# Fitting a nanobody to a Flavobacteriaceae alpha/beta hydrolase

This site on an alpha/beta hydrolase from Flavobacteriaceae mixes oily side chains with glutamines, serines and backbone polar groups. A binder must shield the former from water without leaving the latter short of hydrogen-bond partners.

Target sequence: MQLTIQKSKSLLSLIFLFLTFQVVAQDQNLTGSWEGTLTTQGVELPVIFNISKAEGGYSSTMDSPAQGATGIPMDETKVSGNEITILFQQSGIKYVAKLEGDKLQGTFYQAGLELPLKMTKVDK

Starting nanobody: QVQLQESGGGLVQAGGSLRLSCAVSGIVSLILAMYWYRQAPGKQRELVAIINIDGSTDYADSAKGRFTISRDNTKNTVYLQMDNLKPEDTAVYYCNAQQLVGEYWGQGTQVTVSS

In silico complex, binder last:
């Protein structure tokens, strides 16, 4: 009886540790600096989203290197499973992407444009 | 950075036509979209037409079939061709340029449609 109870408690502790490890690993996969390039009509515009964990969810900033703009705070950064949505109302920006392997595969929306935007995490 | 200058407004009789121009100077390569808006006295500014950098366009319901937005890249100029004008089209018309971050506005041009 006592030995069986101790085995059950140890197994439940291992399962709990695995569950918490999976959650922490997913958060680290999304956090960081993600770089991509919007391309249309021969124009290339680099975009960076800096994604960080915040109390109660995620936050992000955007850089627009071609404009010399850095650290523009986004209004919303929502994560549901492997999907991320970033909103910036002032410029009418929406980015919707899925984390697939080590890449974000998504669509960038602004002002009626819908552009594919693949992003990779930048090693600094 | 970016400067926008509207022209081509004026007084026209109902059923007539006008072509508005928006001349763009400065860092034009950073512009992703160009808009025409209008504002009648005592009303909120409303969107009329969009032209995106990829050439795609869209229109407000009130403009569809009568107004055409277009662009001449050799002149860095965006146009609004307005046909079959009605008194309710009377407004100040503004062009607007959208960058990835930020936007620019022209000073506006008056369009007056008499009955």
């Amino acid at each position: 009886m006592q030995l069986t109870i101790q085995k059950s408690k140890s197994l439940l502790s291992l399962i709990f540790l695995f569950l918490t490890f999976q959650v922490v690993a997913q958060d680290q996969n999304l956090t960081g600096s993600w770089e991509g390039t919007l391309t249309t009509q021969g124009v290339e515009l680099p975009v960076i989203f800096n994604i960080s964990k915040a109390e109660g969810g995620y936050s992000s900033t955007m850089d627009s290197p071609a404009q010399g703009a850095t650290g523009i705070p986004m209004d919303e950064t929502k994560v549901s499973g492997n999907e991320i949505t970033i909103l910036f109302q002032q410029s009418g920006i929406k980015y919707v992407a899925k984390l697939e392997g080590d890449k974000l595969q998504g669509t960038f929306y602004q002002a009626g444009l819908e552009l594919p935007l693949k992003m990779t995490k930048v090693d600094k | 950075q970016v400067q926008l200058q509207e022209s081509g407004g004026g007084l026209v009789q109902a059923g007539g036509s006008l072509r508005l121009s928006c001349a763009v100077s400065g860092i034009v390569s950073l512009i992703l979209a160009m808009y025409w808006y209008r504002q009648a006295p005592g009303k909120q500014r409303e969107l009329v037409a969009i032209i995106n950098i990829d050439g795609s366009t869209d229109y407000a319901d009130s403009a569809k079939g009568r107004f055409t937005i277009s662009r001449d890249n050799t002149k860095n100029t965006v146009y609004l061709q307005m046909d079959n004008l009605k008194p309710e089209d009377t407004a100040v018309y503004y062009c607007n340029a959208q960058q990835l971050v930020g936007e620019y506005w022209g000073q506006g041009t008056q369009v007056t449609v008499s009955s």

All structures and outcomes here come from computational prediction, and none from a laboratory measurement. Each trial alters the current lead, the best design so far, and is judged against it. Substitutions are always in the nanobody, whose binding loops are CDR1, CDR2 and CDR3. Numbering runs sequentially along each chain, without an antibody scheme.

## Aliphatic side chains in CDR3 and CDR1

Trial 1 makes V101D in CDR3, where the valine's backbone hydrogen-bonds to target Q67. The result is a large predicted loss, and the variant cannot be placed reliably on the target. A carboxylate probably pays too much to shed its water near target M62.

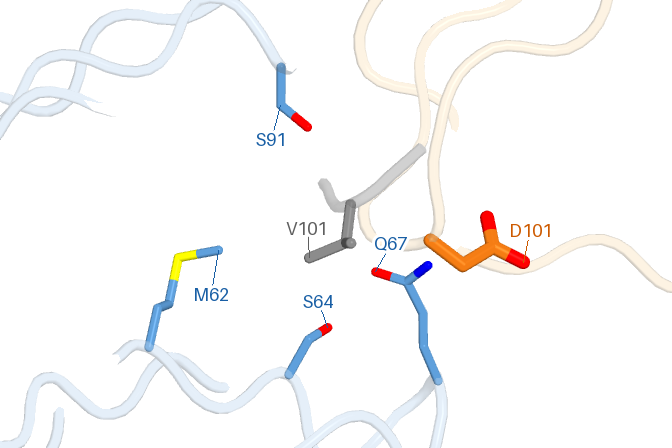
V101D is overlaid on the earlier pose near target M62, S64 and Q67, with the old side chain gray, the new one orange and target residues blue. Each close-up shows one of several predicted models, with close polar atoms joined by dashes; the text counts only contacts that most of the models share.

Trial 2, L32V, shortens a CDR1 leucine that rests against target L45 and L113. It is predicted to boost binding and becomes the current lead. V32 meets target Q110 and L113, while binder L30 and Q99 gain packing against target Q67, and binder L100 against target L45. The smaller residue may let the neighboring loops settle closer.

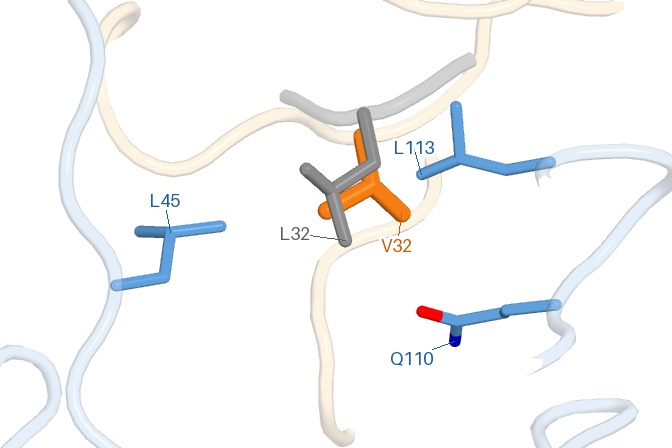
L32V is shown with target L45, Q110 and L113.

In trial 3, L100I replaces a CDR3 leucine that touches target L45, S64 and F108 and makes backbone hydrogen bonds to S91 and Q110. A predicted loss follows, so leucine stays. I100 keeps those bonds and the L45 contact but trades S64 and F108 for target M62. Branching nearer the backbone seems to fit less well when nothing else changes.

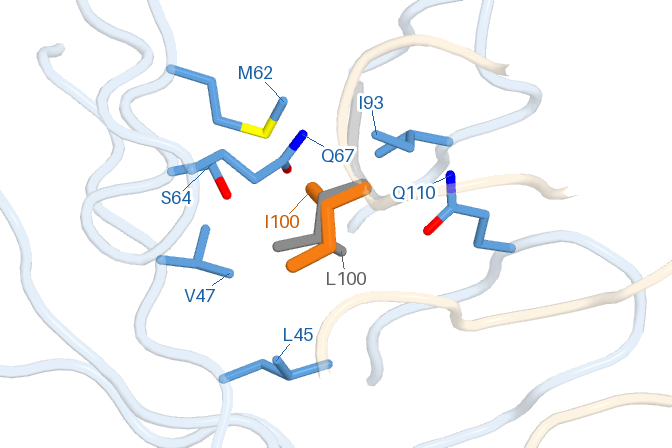
L100I is shown among target L45, M62, S64 and Q110.

## Contacts across the three loops

Trial 4 is L30Y/I53Y. In CDR1, L30 lies against target A66 and Q67, and in CDR2, I53 covers target T40, V43 and L113. The pair is predicted to diminish binding sharply. Y30 exchanges Q67 for target L45, and Y53 loses L113. The rings may be too bulky, though neither can be blamed individually.

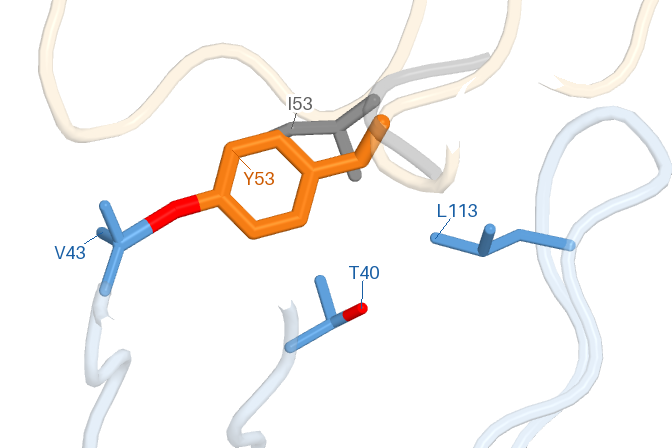
I53Y is shown beside target T40, V43 and L113.

Trial 5, Q98F, alters a CDR3 glutamine that only grazes target S91 and Q110. The predicted loss is large, with no dependable binding arrangement. Light contact need not mean spare room, and a rigid ring may not fit here.

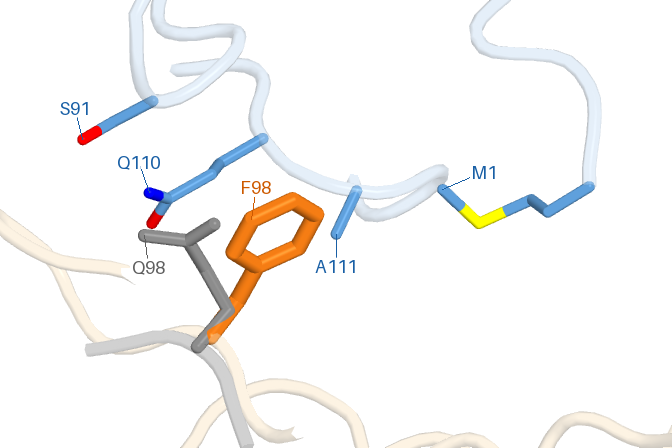
Q98F is shown with target S91, Q110 and A111.

Trial 6 combines V32A/L100P. Binder V32 touches target Q110 and L113, while L100 supplies both side-chain packing and backbone bonds to target S91 and Q110. This brings a large predicted loss and leaves the docking uncertain. Proline lacks a backbone NH and could disrupt that bonding, and alanine offers less surface, but their effects are not separated.

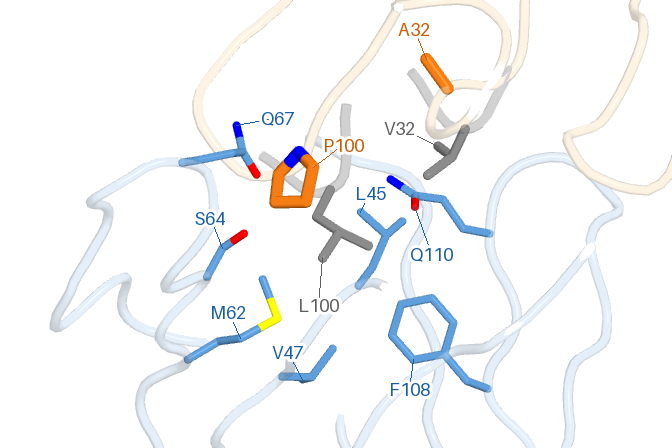
V32A/L100P is overlaid on the earlier pose near target L45, F108 and Q110.

Trial 7 introduces N52P in CDR2, where the asparagine hydrogen-bonds to the backbone of target A111 and touches G112 and L113. A predicted gain makes this the current lead, carrying L32V/N52P. Proline gives up the hydrogen bond but keeps both other contacts, and binder I50 now reaches target A111. The ring may hold the loop in a shape that suits this surface.

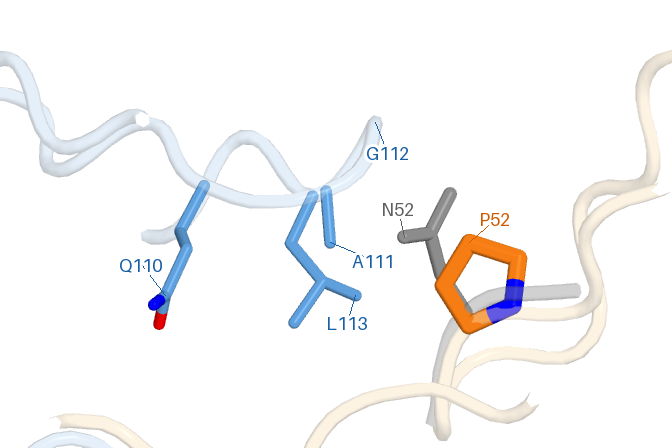
N52P is shown against target Q110, A111, G112 and L113.

Trial 8 makes Q98E, at a glutamine that now hydrogen-bonds to the backbone of target S91. The substitution is predicted to diminish binding greatly. E98 merely brushes target S91, Q110 and A111. Glutamate has nearly the same shape but cannot donate a side-chain hydrogen bond, and its uncompensated charge is the likely cost.

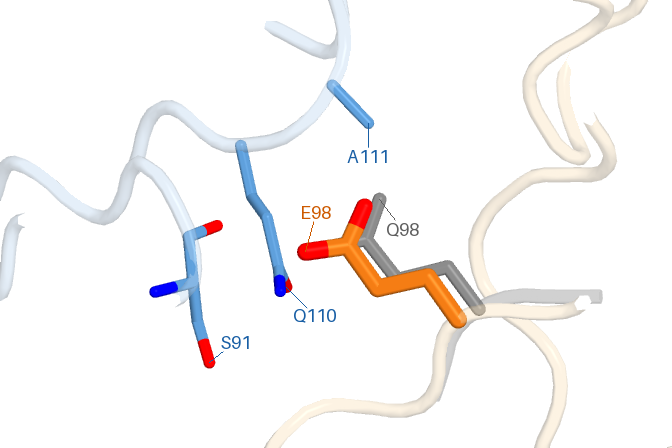
Q98E is shown near target S91, Q110 and A111.

## CDR1 and CDR2 around target V43 and L113

Trial 9, L30P/I53T, replaces the leucine on target A66 and Q67 and the isoleucine on target V43 and L113. Predicted binding is essentially unchanged, and the pair is not kept. P30 shifts to target V43 and L45, T53 hydrogen-bonds to target T40, and binder S29 bonds to the backbone of target A66. Meanwhile, binder Q99 loses its backbone bond to target Q110, and L100 leaves target L45. These changes appear to cancel.

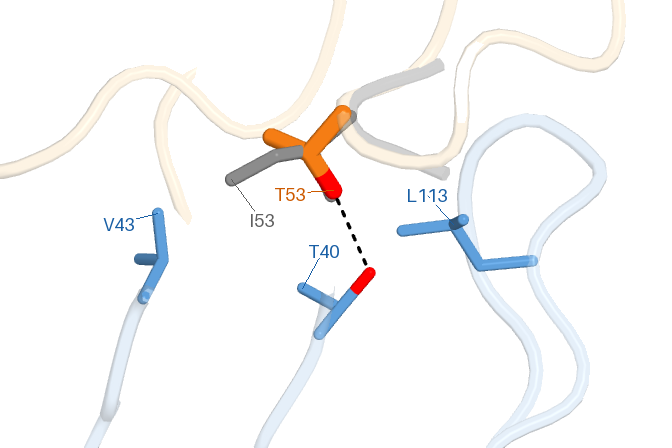
I53T is shown with target T40, V43 and L113.

Trial 10 enlarges two residues with V32M/I53F. In the current lead, V32 only skims target L45, Q110 and L113, while I53 sits on V43 and L113. The outcome is a predicted loss. M32 reaches Q110 and L113, F53 swaps V43 for target T40, and binder L100 loses its backbone bond to target S91. Added bulk may nudge CDR3 out of position.

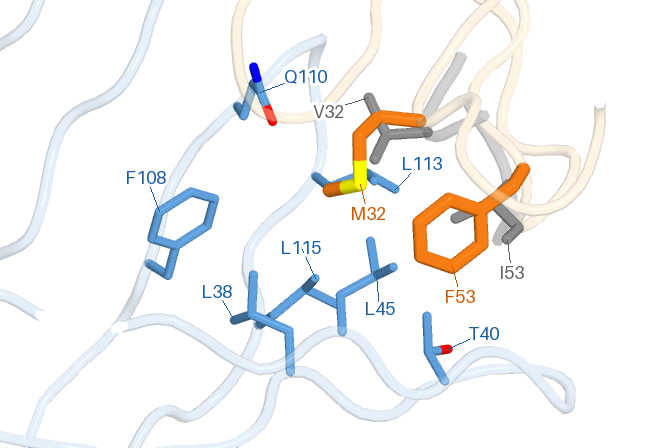
V32M/I53F is shown among target T40, L45, Q110 and L113.

Trial 11, D54V, removes a CDR2 charge lying against target L113. It is predicted to diminish binding markedly. V54 contacts target T40 and Q41 instead, binder V32 gains L113, and binder I50 loses target A111. CDR2 seems to shift, so the aspartate may help set the loop's shape.

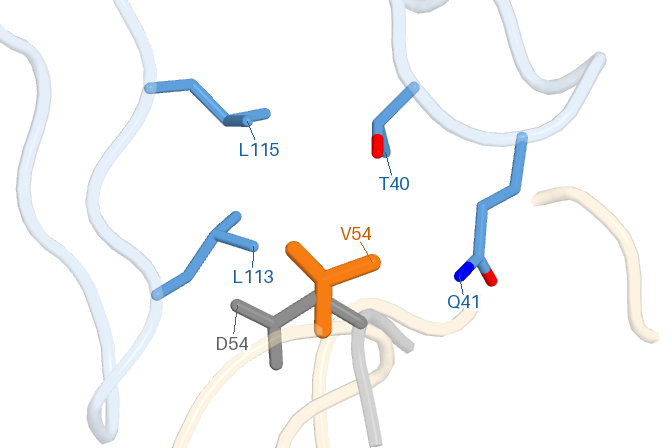
D54V is shown with target T40, Q41 and L113.

## Around target Q67 and A111

Trial 12 is Y35V/Q99Y. Binder Y35 has only marginal contact with target A111, whereas Q99 both lies against and hydrogen-bonds to target Q67, and bonds through its backbone to Q110. The pair gives a predicted loss. V35 makes no lasting contact, and Y99 keeps all but the Q67 hydrogen bond. Binder V32 gains target Q110, while L100 gains target S64 but loses L45 and its Q110 bond. The missing hydrogen bonds may matter, though either substitution could be responsible.

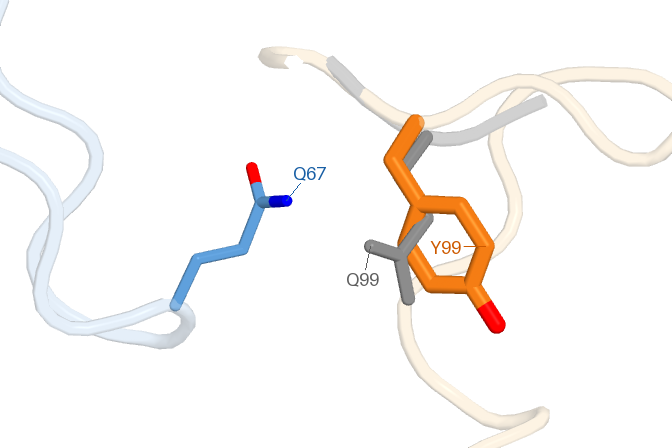
Q99Y is shown beside target Q67.

Trial 13, L30Y/I53P, again changes the residues covering target A66 and Q67, and V43 and L113, respectively. There is a large predicted loss, and no trustworthy complex emerges. Both variants containing Y30 fare badly, which casts suspicion on tyrosine, but both also change position 53.

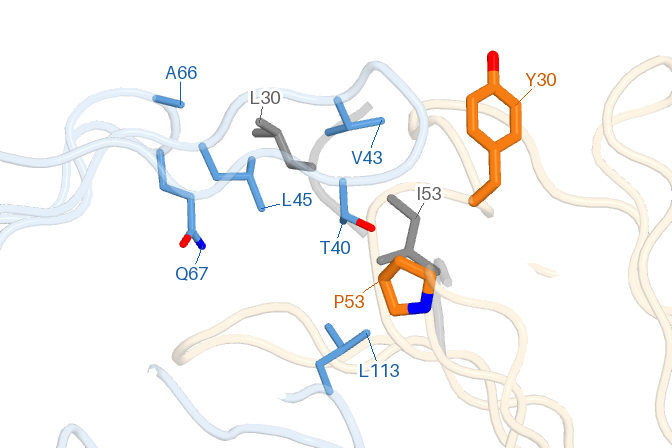
L30Y/I53P is overlaid on the earlier pose near target V43, A66, Q67 and L113.

Trial 14 makes L30K/A33Y in CDR1, where L30 touches target A66 and Q67 and A33 scarcely reaches target A111. These substitutions are predicted to diminish binding severely. Without a credible bound structure, contacts cannot explain why, although the new charge and the added bulk are both candidates.

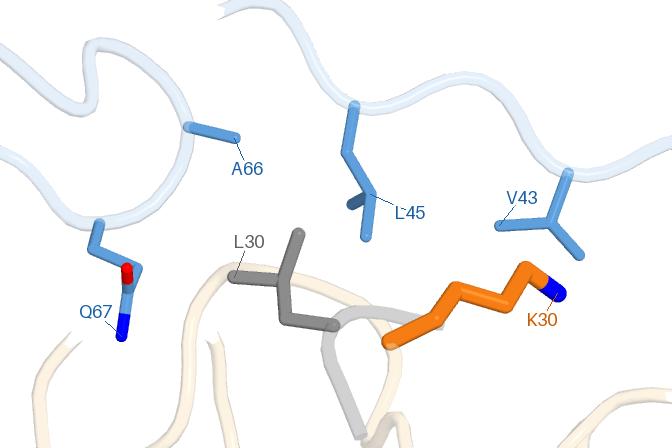
L30K is shown near target V43, L45, A66 and Q67.

## CDR3 and the target stretch from Q110 to L113

Trial 15, Q98L, replaces the glutamine bonded to the backbone of target S91. Predicted binding stays about level, and glutamine is retained. L98 leans on target Q110, while binder L100 loses its backbone bond to that residue. New packing apparently offsets the lost bonds, suggesting that moderate size and neutrality matter most here.

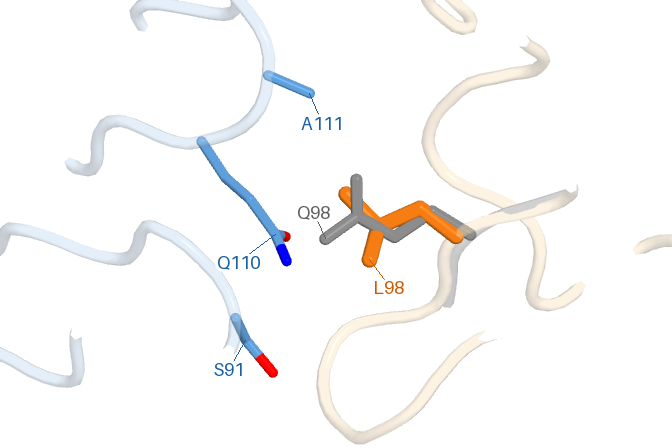
Q98L is shown with target S91, Q110 and A111.

Trial 16 pairs L100I/V101I. Binder L100 touches target L45 and F108, with backbone bonds to S91 and Q110, and V101 touches target I72, with a backbone bond to Q67. The pair is predicted to boost binding and joins the current lead. Those bonds all persist, I100 contacts target L45 and M62, and I101 reaches target F88 as well as I72. Since L100I alone gives a predicted loss in trial 3, the extra carbon at 101, or the two shapes together, probably fills this hydrophobic patch better. V101I is never tested alone.

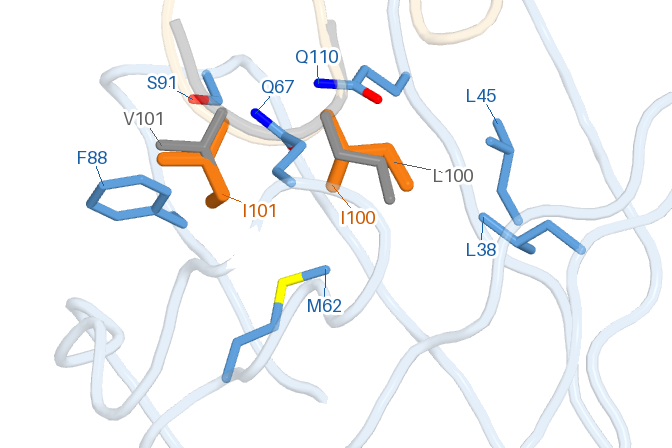
L100I/V101I is shown among target L45, M62, Q67 and F88.

Trial 17 is P52N/Q99L. Binder P52 rests on target L113, and Q99 engages target Q67 and Q110. A large predicted loss results. N52 recovers its bond to the backbone of target A111, but L99 cannot make the side-chain bond to Q67. Binder I50 also leaves A111, and Q98 loses its bond to target S91. Undoing trial 7 probably contributes, and the share due to Q99L is unknown.

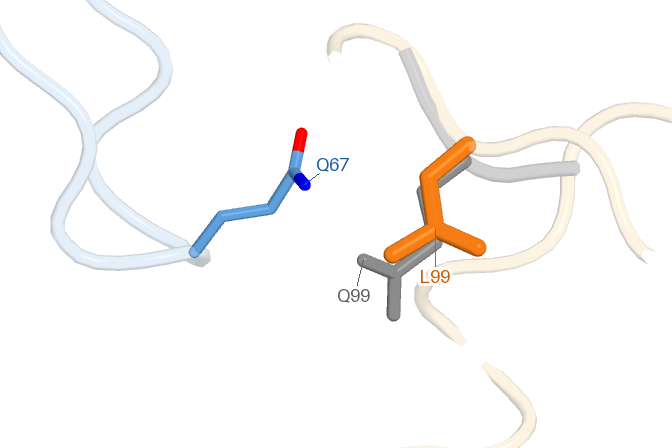
Q99L is shown next to target Q67.

## The assembled interface

The best design carries L32V/N52P/L100I/V101I. It shows a large predicted gain over the start, and its interface is modelled with confidence.

Final nanobody: QVQLQESGGGLVQAGGSLRLSCAVSGIVSLIVAMYWYRQAPGKQRELVAIIPIDGSTDYADSAKGRFTISRDNTKNTVYLQMDNLKPEDTAVYYCNAQQIIGEYWGQGTQVTVSS

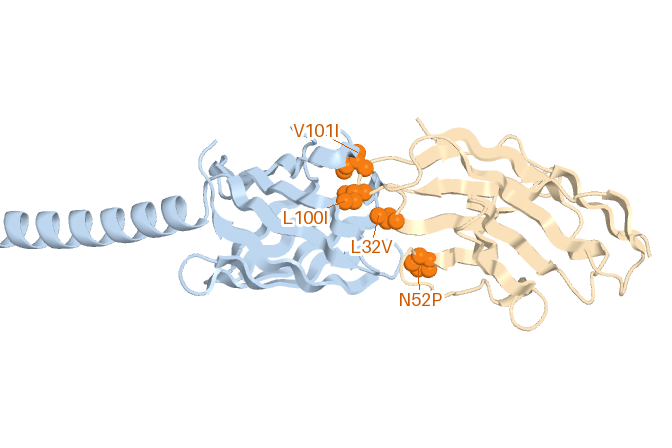
The final complex is shown with the target pale blue, the binder pale orange and the side chains that differ from the start as orange spheres.

The predictions favor a CDR3 whose backbone at positions 99 to 101 hydrogen-bonds to target Q67, S91 and Q110, with paired isoleucines at 100 and 101 covering target L45, M62, I72 and F88. Glutamine at 99 adds a bond to Q67, although its replacements are tested only in pairs. Position 98 suits a neutral, medium-sized residue such as glutamine or leucine.

In the other loops, they favor a compact valine at 32, proline at 52 and aspartate over valine at 54. Binder L30 covers target A66 and Q67, and I53 covers T40, V43 and L113, though proline and threonine together do about as well at those positions. The predictions argue against negative charge at 98 or 101 and phenylalanine at 98. More tentatively, because the evidence comes from paired substitutions, they disfavor aromatic rings at 30 or 53 and proline at 100.